A histidine in a loop of the target, the UPF0102 protein KT71_10337 from Gammaproteobacteria, is the landmark of this binding site. Its ring offers a surface to pack against, its backbone can make hydrogen bonds, and a helix bearing alanines and a leucine lies nearby.

Target sequence: MVSGDDFEARSAALLKSYGLRILDTQYRCKAGEIDIIACDEHHLLFVEVRARRHRSHGGAAASVNRAKQCRIARCAAYFLNRHPQWCHLPCRFDVIAWEPGCAGQSFEARWIQAAFIT

The binder is a nanobody, which starts as: QLQLVESGGGLVQPGGSLRLSCEASGSISSILATAWYRQAPGKQRELVAWITSGGKTGYADSVKGRFTISRDNAKNTVYLQMNSLRPEDTAIYYCAANQWYGGSLYFHWGKGTPVTVSS

Here is the predicted structure of the unmutated complex.
């Protein structure tokens, strides 16, 4: 991962620009970690942020393997147990993938909504 | 699979009351929260009320003081007592549940029960 700390902040800013409220970042529990937790009126979002130093030619850079999906889902359940005020919202698991542009100068975001269903 | 079945909807005059029921069946373990949503024609579905497994509740501002959500764990049923009904409460009311099952989070919807408030 190239300088990955900026990509989580940039992802949070992107989510805010679409009207999402950021609830937490770098949420950690014994089951795992979630990069960004956000919400709007319709969904509670658990967001995985990924960055690659090479432009992906398929969907593989955006993919989250099943083991990671399970850890994210367990961590999401842990979050909900501790913050029951959010339990009424449907949950959605998103990926924000950062890749170099075609010219390789700047990173571009691809926001994959509902990237996996657990 | 968790199934949610709503009942209790109908036609009622303004100022009247109805009690909606949402009965959960099937794989009912680990329901974190149950909520009532409603959708009027041409409008987006909106939250009405919610209750957690721990008994915490919340309400939309438009229904506070008029609606009460409650749960009977023995019957696996969540109720929405709707008092002082107004024409603006006319909608299809949906039960929804957030469930942790089989290592995953699932959000379930019932099929809805219509409520019409008119003179």
């Amino acid at each position: 991962m190239v300088s990955g700390d900026d990509f989580e902040a940039r992802s949070a800013a992107l989510l805010k620009s679409y009207g999402l409220r950021i609830l937490d970042t770098q949420y950690r529990c014994k089951a795992g970690e979630i990069d960004i937790i956000a919400c709007d009126e319709h969904h509670l979002l658990f967001v995985e942020v990924r960055a690659r130093r090479h432009r992906s030619h398929g969907g593989a850079a955006a993919s989250v393997n099943r083991a990671k999906q399970c850890r994210i889902a367990r961590c999401a359940a842990y979050f909900l147990n501790r913050h029951p005020q959010w339990c009424h919202l449907p949950c959605r698991f998103d990926v924000i993938a950062w890749e170099p542009g075609c010219a390789g100068q700047s990173f571009e975001a691809r926001w994959i909504q509902a990237a996996f269903i657990t | 699979q968790l199934q949610l079945v709503e009942s209790g909807g109908g036609l009622v005059q303004p100022g009247g009351s109805l009690r909606l029921s949402c009965e959960a069946s099937g794989s009912i373990s680990s329901i974190l929260a149950t909520a009532w949503y409603r959708q009027a024609p041409g409008k987006q579905r909106e939250l009405v009320a919610w209750i957690t497994s721990g008994g915490k509740t919340g309400y939309a501002d438009s229904v506070k003081g008029r609606f009460t959500i409650s749960r009977d764990n023995a019957k696996n049923t969540v109720y929405l007592q709707m008092n002082s009904l107004r024409p603006e409460d006319t909608a299809i009311y949906y039960c929804a549940a957030n469930q942790w099952y089989g290592g995953s989070l699932y959000f379930h919807w019932g099929k809805g029960t219509p409520v019409t408030v008119s003179s």

None of these nanobodies has been made or assayed, so every structure and outcome is a prediction. Residues are numbered sequentially along each chain, not by an antibody scheme.

At the start, the binder's Leu47, Trp50 and Phe107 surround that histidine, His88, while its Tyr37 and Asn98 hydrogen-bond to the loop's backbone. Binder Leu32, Trp100 and Leu105 rest on the helix. Each round is compared with the parent sequence, the best design so far.

Round 1 combines W50Y and F107W, and the modelled interface deteriorates. In the parent, Trp50 of CDR2 meets target Gln85 and His88, and Phe107 of CDR3 covers target His88, Leu89 and Pro90. The variant cannot be placed reliably, which suggests that staying aromatic is not enough at one or both positions.

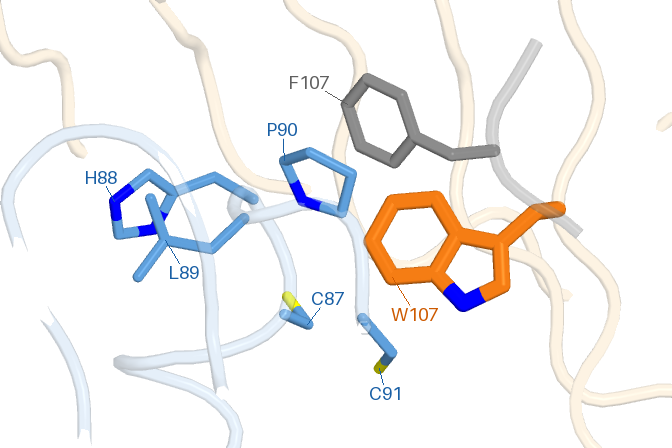
F107W beside target Cys87 to Cys91, with the old side chain gray, the new one orange and target residues blue. Throughout, dashed lines are the polar contacts of just the one model drawn; the discussion ignores those that don't recur across predictions.

Round 2, G103Y, is inferior by the score. Gly103 in CDR3 only grazes target Ala73, and with tyrosine there the binding geometry becomes uncertain. The loop may need glycine's flexibility or small size.

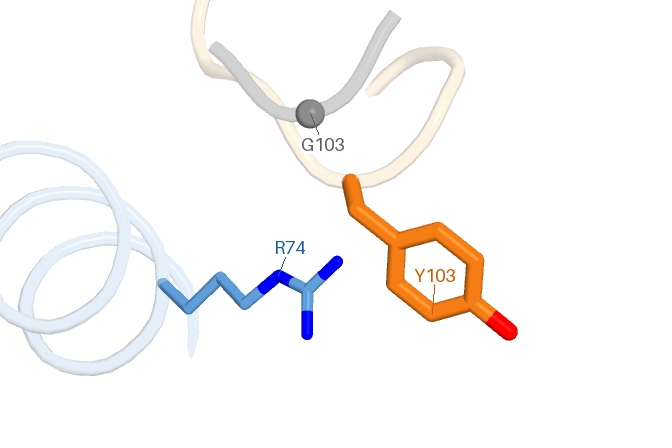
G103Y with target Arg74.

With T52S in round 3, the modelled interface improves, and this variant becomes the parent sequence. Thr52 in CDR2 rests against target Pro84, whereas serine, a methyl group smaller, hardly reaches it. Binder Lys56 also loses its contact with that proline, so the contacts do not explain the gain.

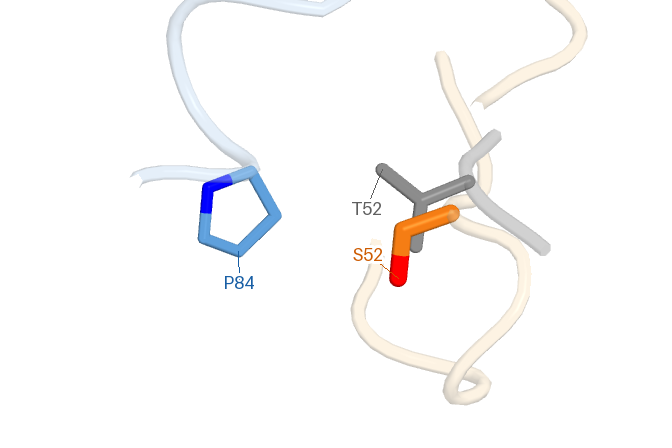
T52S with target Pro84.

Round 4 tries S52F, which is far inferior by the score. Serine's light touch on target Pro84 gives way to a complex with no dependable arrangement. Since serine outranks threonine and phenylalanine falls far behind, space here is probably limited.

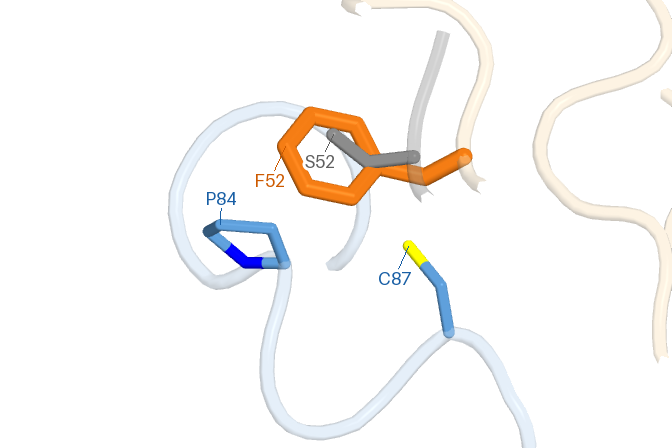
S52F near target Pro84 and Cys87.

In round 5, G103W makes the modelled interface deteriorate. Tryptophan lies against target Arg74, where glycine merely brushed Ala73. Both aromatic replacements at this position lose ground, so an added contact apparently does not repay the cost of giving up glycine.

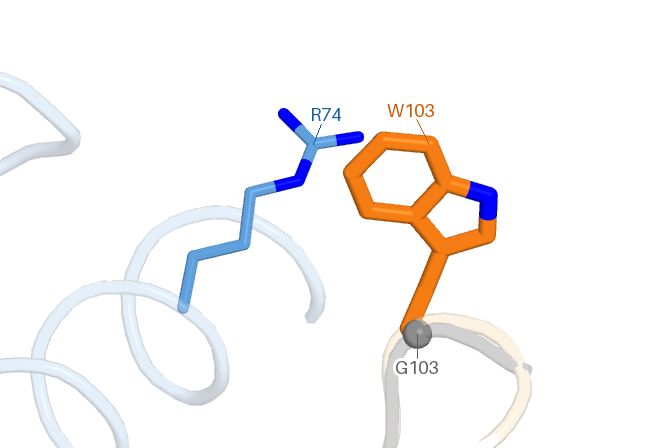
G103W with target Arg74.

Round 6 pairs S104Q with F107L, and the modelled interface deteriorates sharply. The parent's Ser104 touches target Thr118 and hydrogen-bonds to its backbone, while Phe107 spans the target loop from His88 to Pro90. No reliable placement emerges for the variant, and the two CDR3 mutations cannot be judged separately.

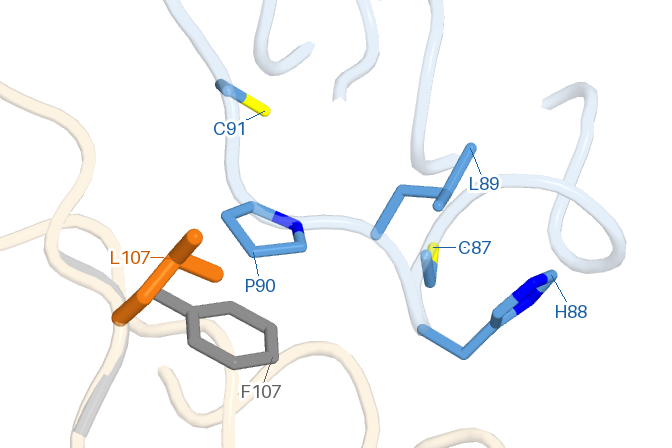
F107L near target Cys87 to Cys91, with the variant laid onto the parent's pose.

W100Y, in round 7, is superior by the score and is carried forward. The smaller CDR3 ring stays on target Arg74 and Ala77 but leaves Ala73. Elsewhere, binder Trp50 gains contact with target Cys87, binder Leu105 reaches target Cys91, and binder Ser104 hydrogen-bonds to target Arg66. Less bulk against the helix may let the rest of the interface settle.

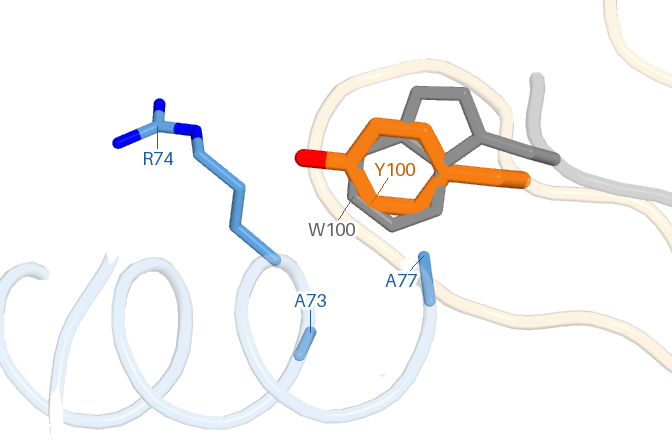
W100Y with target Ala73, Arg74 and Ala77.

Round 8 introduces L105S, and the modelled interface deteriorates. Leu105 in CDR3 sits among target Ala76, Leu80, Cys91 and Phe93, its backbone hydrogen-bonded to target Thr118. Serine instead touches target Pro90 and Cys91 and bonds to the latter's backbone. The binder shifts, making some new contacts but losing the bond from its Tyr37 to target His88. A small polar group seems a poor substitute in this hydrophobic patch.

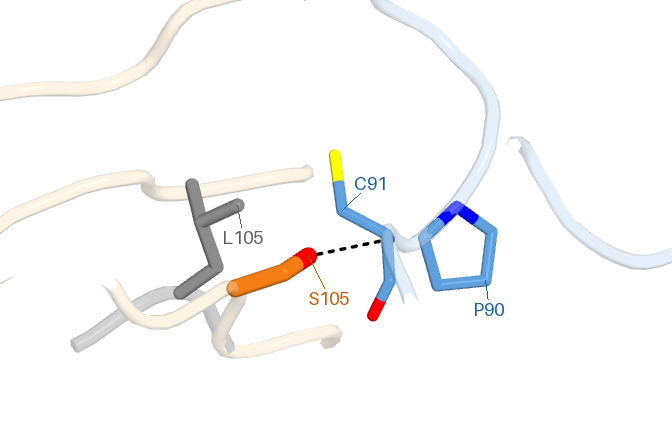
L105S near target Pro90 and Cys91, with the old binder laid onto the new pose.

N98L and Y100F together, in round 9, are inferior by the score. Leucine trades Asn98's hydrogen bonds to the backbone of target Cys87 and Leu89 for nonpolar contact with Leu80 and Cys87. Phe100 keeps tyrosine's helix contacts and adds target Ala73, while binder Leu32, Trp50 and Ser104 lose interactions. Either mutation could be responsible.

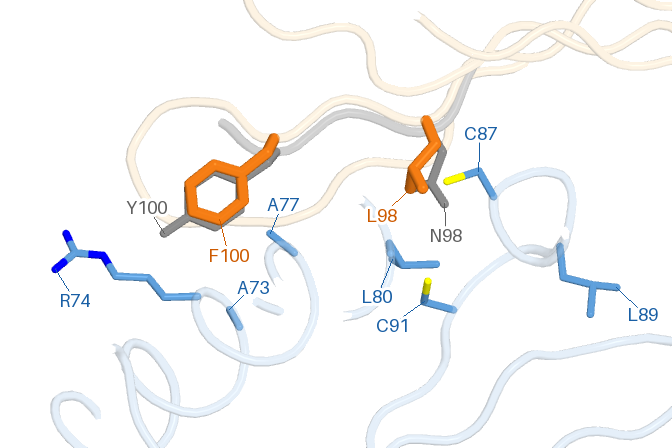
N98L and Y100F with target residues including Arg74, Ala77, Leu80, Cys87 and Leu89.

Round 10 tests N98F alone, and the modelled interface deteriorates greatly, leaving the binder's position in doubt. A phenyl ring cannot reproduce asparagine's hydrogen bonds to the target loop, and it may also be too large for this CDR3 position.

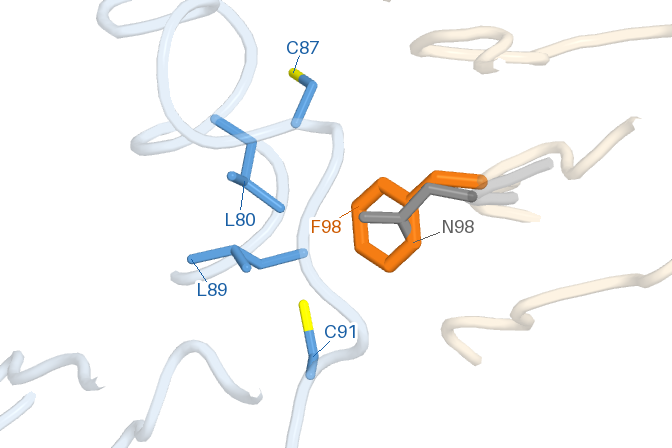
N98F near target Leu80, Cys87, Leu89 and Cys91.

In round 11, S53R with L105Y leaves the score about level, and the parent sequence stays. Ser53 in CDR2 skims target Asn81, and arginine finds no lasting partner. Tyr105 retains target Leu80, Cys91 and Phe93 and hydrogen-bonds to the backbone of Ala73 and Ala77. Binder Leu32 moves from target Leu80 to Cys87, and binder Trp50 and Tyr100 lose contacts, so gains and losses may cancel.

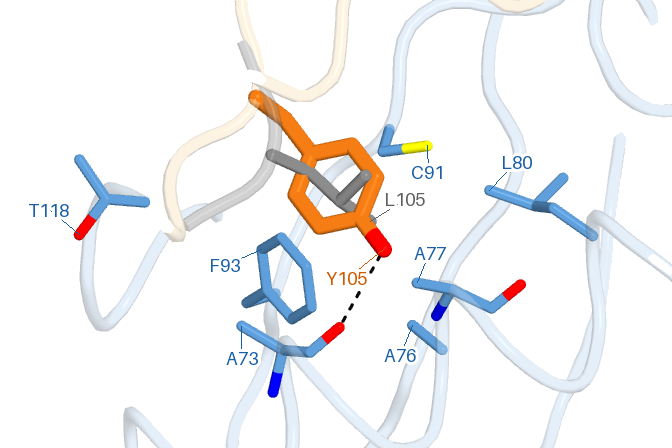
L105Y with target residues including Ala73, Ala77, Leu80, Cys91 and Phe93.

Round 12 joins N98L to S104G, with no appreciable change by the score, so neither is kept. Leu98 again exchanges hydrogen bonds for packing on target Leu80 and Cys87. Gly104 gives up the bond to target Arg66 and only brushes Ala73 and Thr118. Leucine thus appears tolerable at position 98, at least in this company.

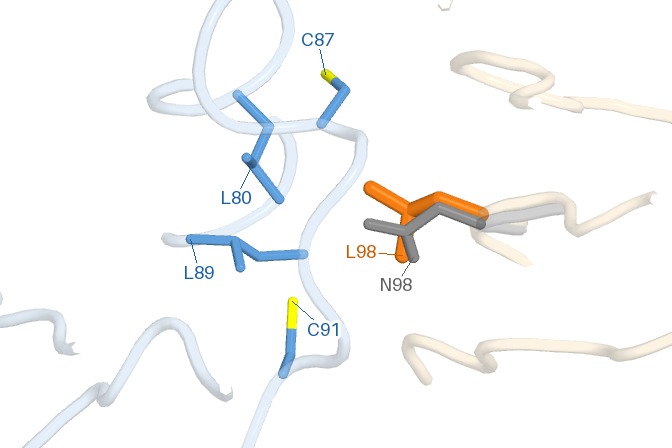
N98L near target Leu80, Cys87, Leu89 and Cys91.

Round 13, L105M plus F107L, is far inferior by the score. Methionine keeps target Phe93 and the backbone bond to Thr118, and reaches Ala77, but leaves Ala76, Leu80 and Cys91. Leu107 holds only target Pro90. Coverage thins at both positions, showing that one hydrophobic side chain need not stand in for another.

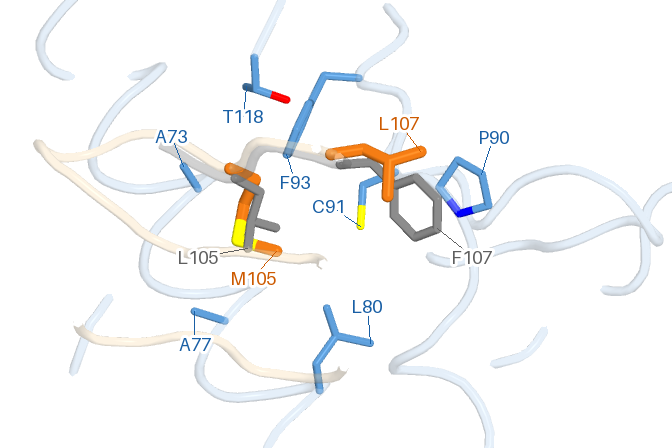
L105M and F107L with target residues including Ala77, Pro90, Phe93 and Thr118.

Under S52E and L105K in round 14, the modelled interface deteriorates severely, and no trustworthy complex is predicted. Ser52 lay lightly beside target Pro84 and Cys87, and Leu105 occupied the hydrophobic patch. Burying a charge is costly, which could account for trouble at either site.

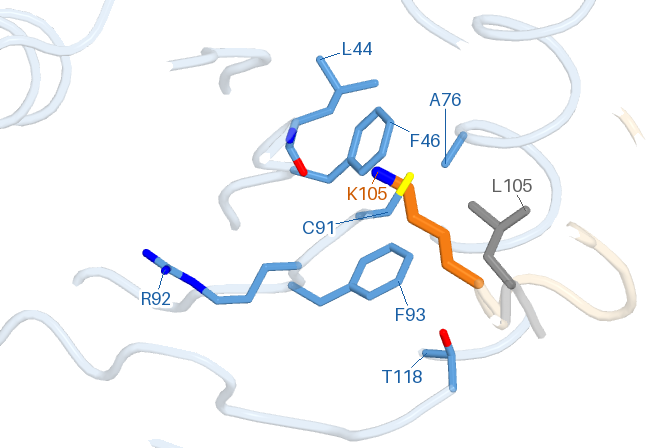
L105K laid onto the parent's pose, near target residues including Phe46, Ala76, Cys91 and Phe93.

Round 15 brings N98W, far inferior by the score. The amide that bonds to target Cys87 and Leu89 is gone, and the binder again has no well-defined position. With leucine tolerated in round 12, bulk is a likelier cause than lost hydrogen bonds alone.

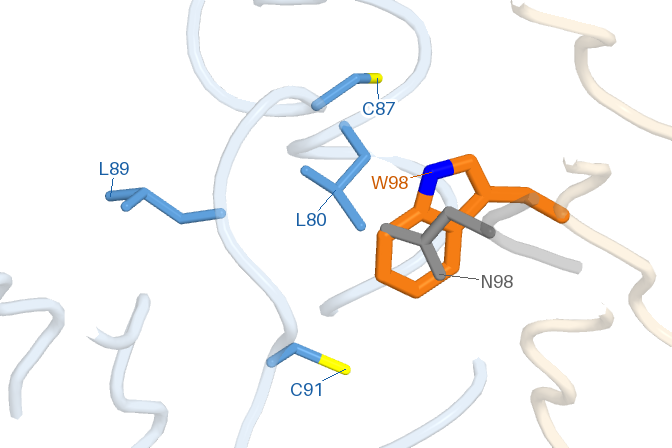
N98W near target Leu80, Cys87, Leu89 and Cys91.

Round 16 combines A33G and S104G, and the modelled interface improves, giving a new parent sequence. Position 33 in CDR1 now scarcely touches target Cys87, and position 104 releases target Arg66 and most of its contact with Thr118. However, binder Ala35 now meets target His88, and binder Tyr106 hydrogen-bonds to the backbone of Thr118. The glycines may let their neighbours approach more closely, though neither can be credited alone.

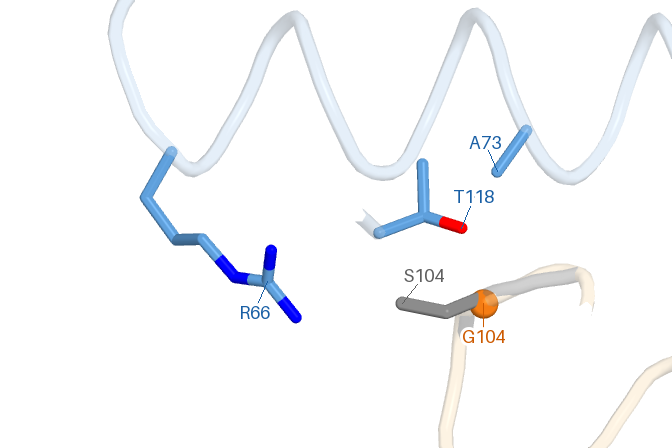
S104G with target Arg66, Ala73 and Thr118.

W50T, in round 17, is inferior by the score. Tryptophan stretches across target Pro84, Gln85, Cys87 and His88, whereas threonine reaches only His88. The broad indole seems valuable for how much of the loop it covers.

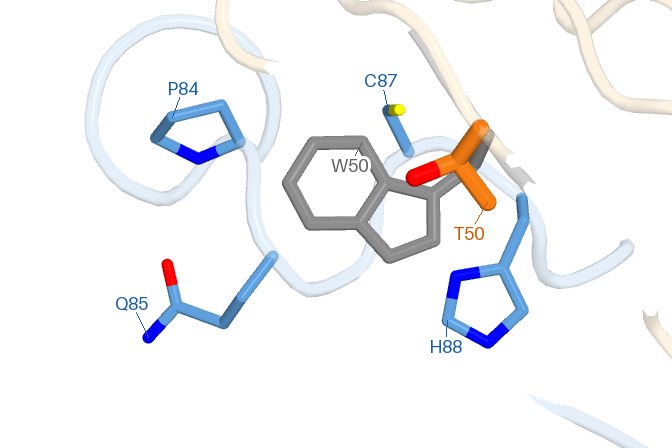
W50T with target Pro84, Gln85, Cys87 and His88.

In round 18, L32T causes the modelled interface to deteriorate sharply. Leu32 in CDR1 lies on target Ala77 and Leu80, while the shorter, more polar threonine just grazes Asn81 and Cys87. Lost hydrophobic contact with the helix is the likely reason.

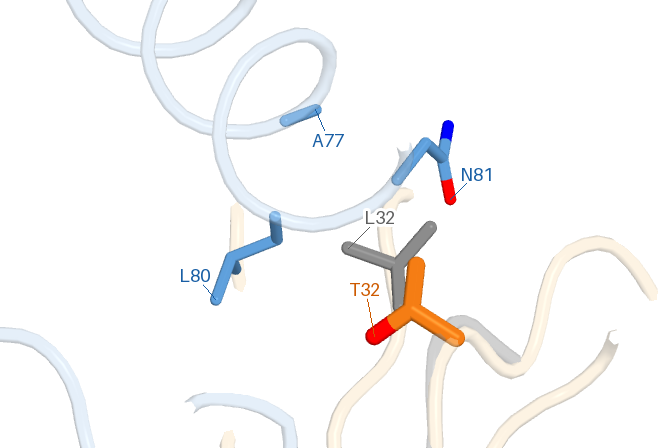
L32T with target Ala77, Leu80 and Asn81.

The best design overall comes from round 16 and carries A33G, T52S, W100Y and S104G. It is far superior to the start by the score, and its interface is predicted with confidence.

Final sequence: QLQLVESGGGLVQPGGSLRLSCEASGSISSILGTAWYRQAPGKQRELVAWISSGGKTGYADSVKGRFTISRDNAKNTVYLQMNSLRPEDTAIYYCAANQYYGGGLYFHWGKGTPVTVSS

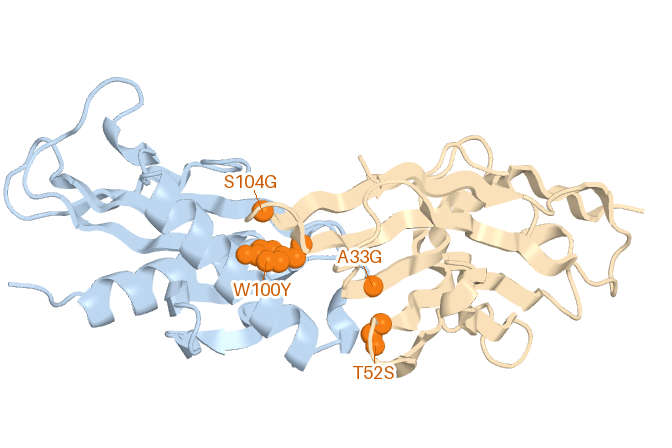
The final complex, with the target pale blue, the binder pale orange and side chains that differ from the start as orange spheres.

The predictions favor a binder that covers both the target's His88 loop and the neighbouring helix. On the loop, they favor aromatic surface from binder Trp50 and Phe107, supported by Ala35 and Leu47, with Tyr37 and Asn98 hydrogen-bonding to the target backbone. On the helix, they favor leucine at binder position 32 and tyrosine over tryptophan at 100. Position 105 needs a sizeable, mostly nonpolar side chain reaching target Leu80, Cys91 and Phe93: leucine serves, and tyrosine appears tolerated. Binder residues 105 and 106 also hydrogen-bond to target Thr118.

Around these anchors, the predictions prefer small residues, with serine at 52 and glycine at 103 and, as a pair, at 33 and 104. They disfavor aromatic rings at 52, 98 and 103 and small polar side chains at 32, 50 and 105. Charges at 52 and 105 and replacements for Phe107 are also best avoided, although that evidence comes only from paired mutations.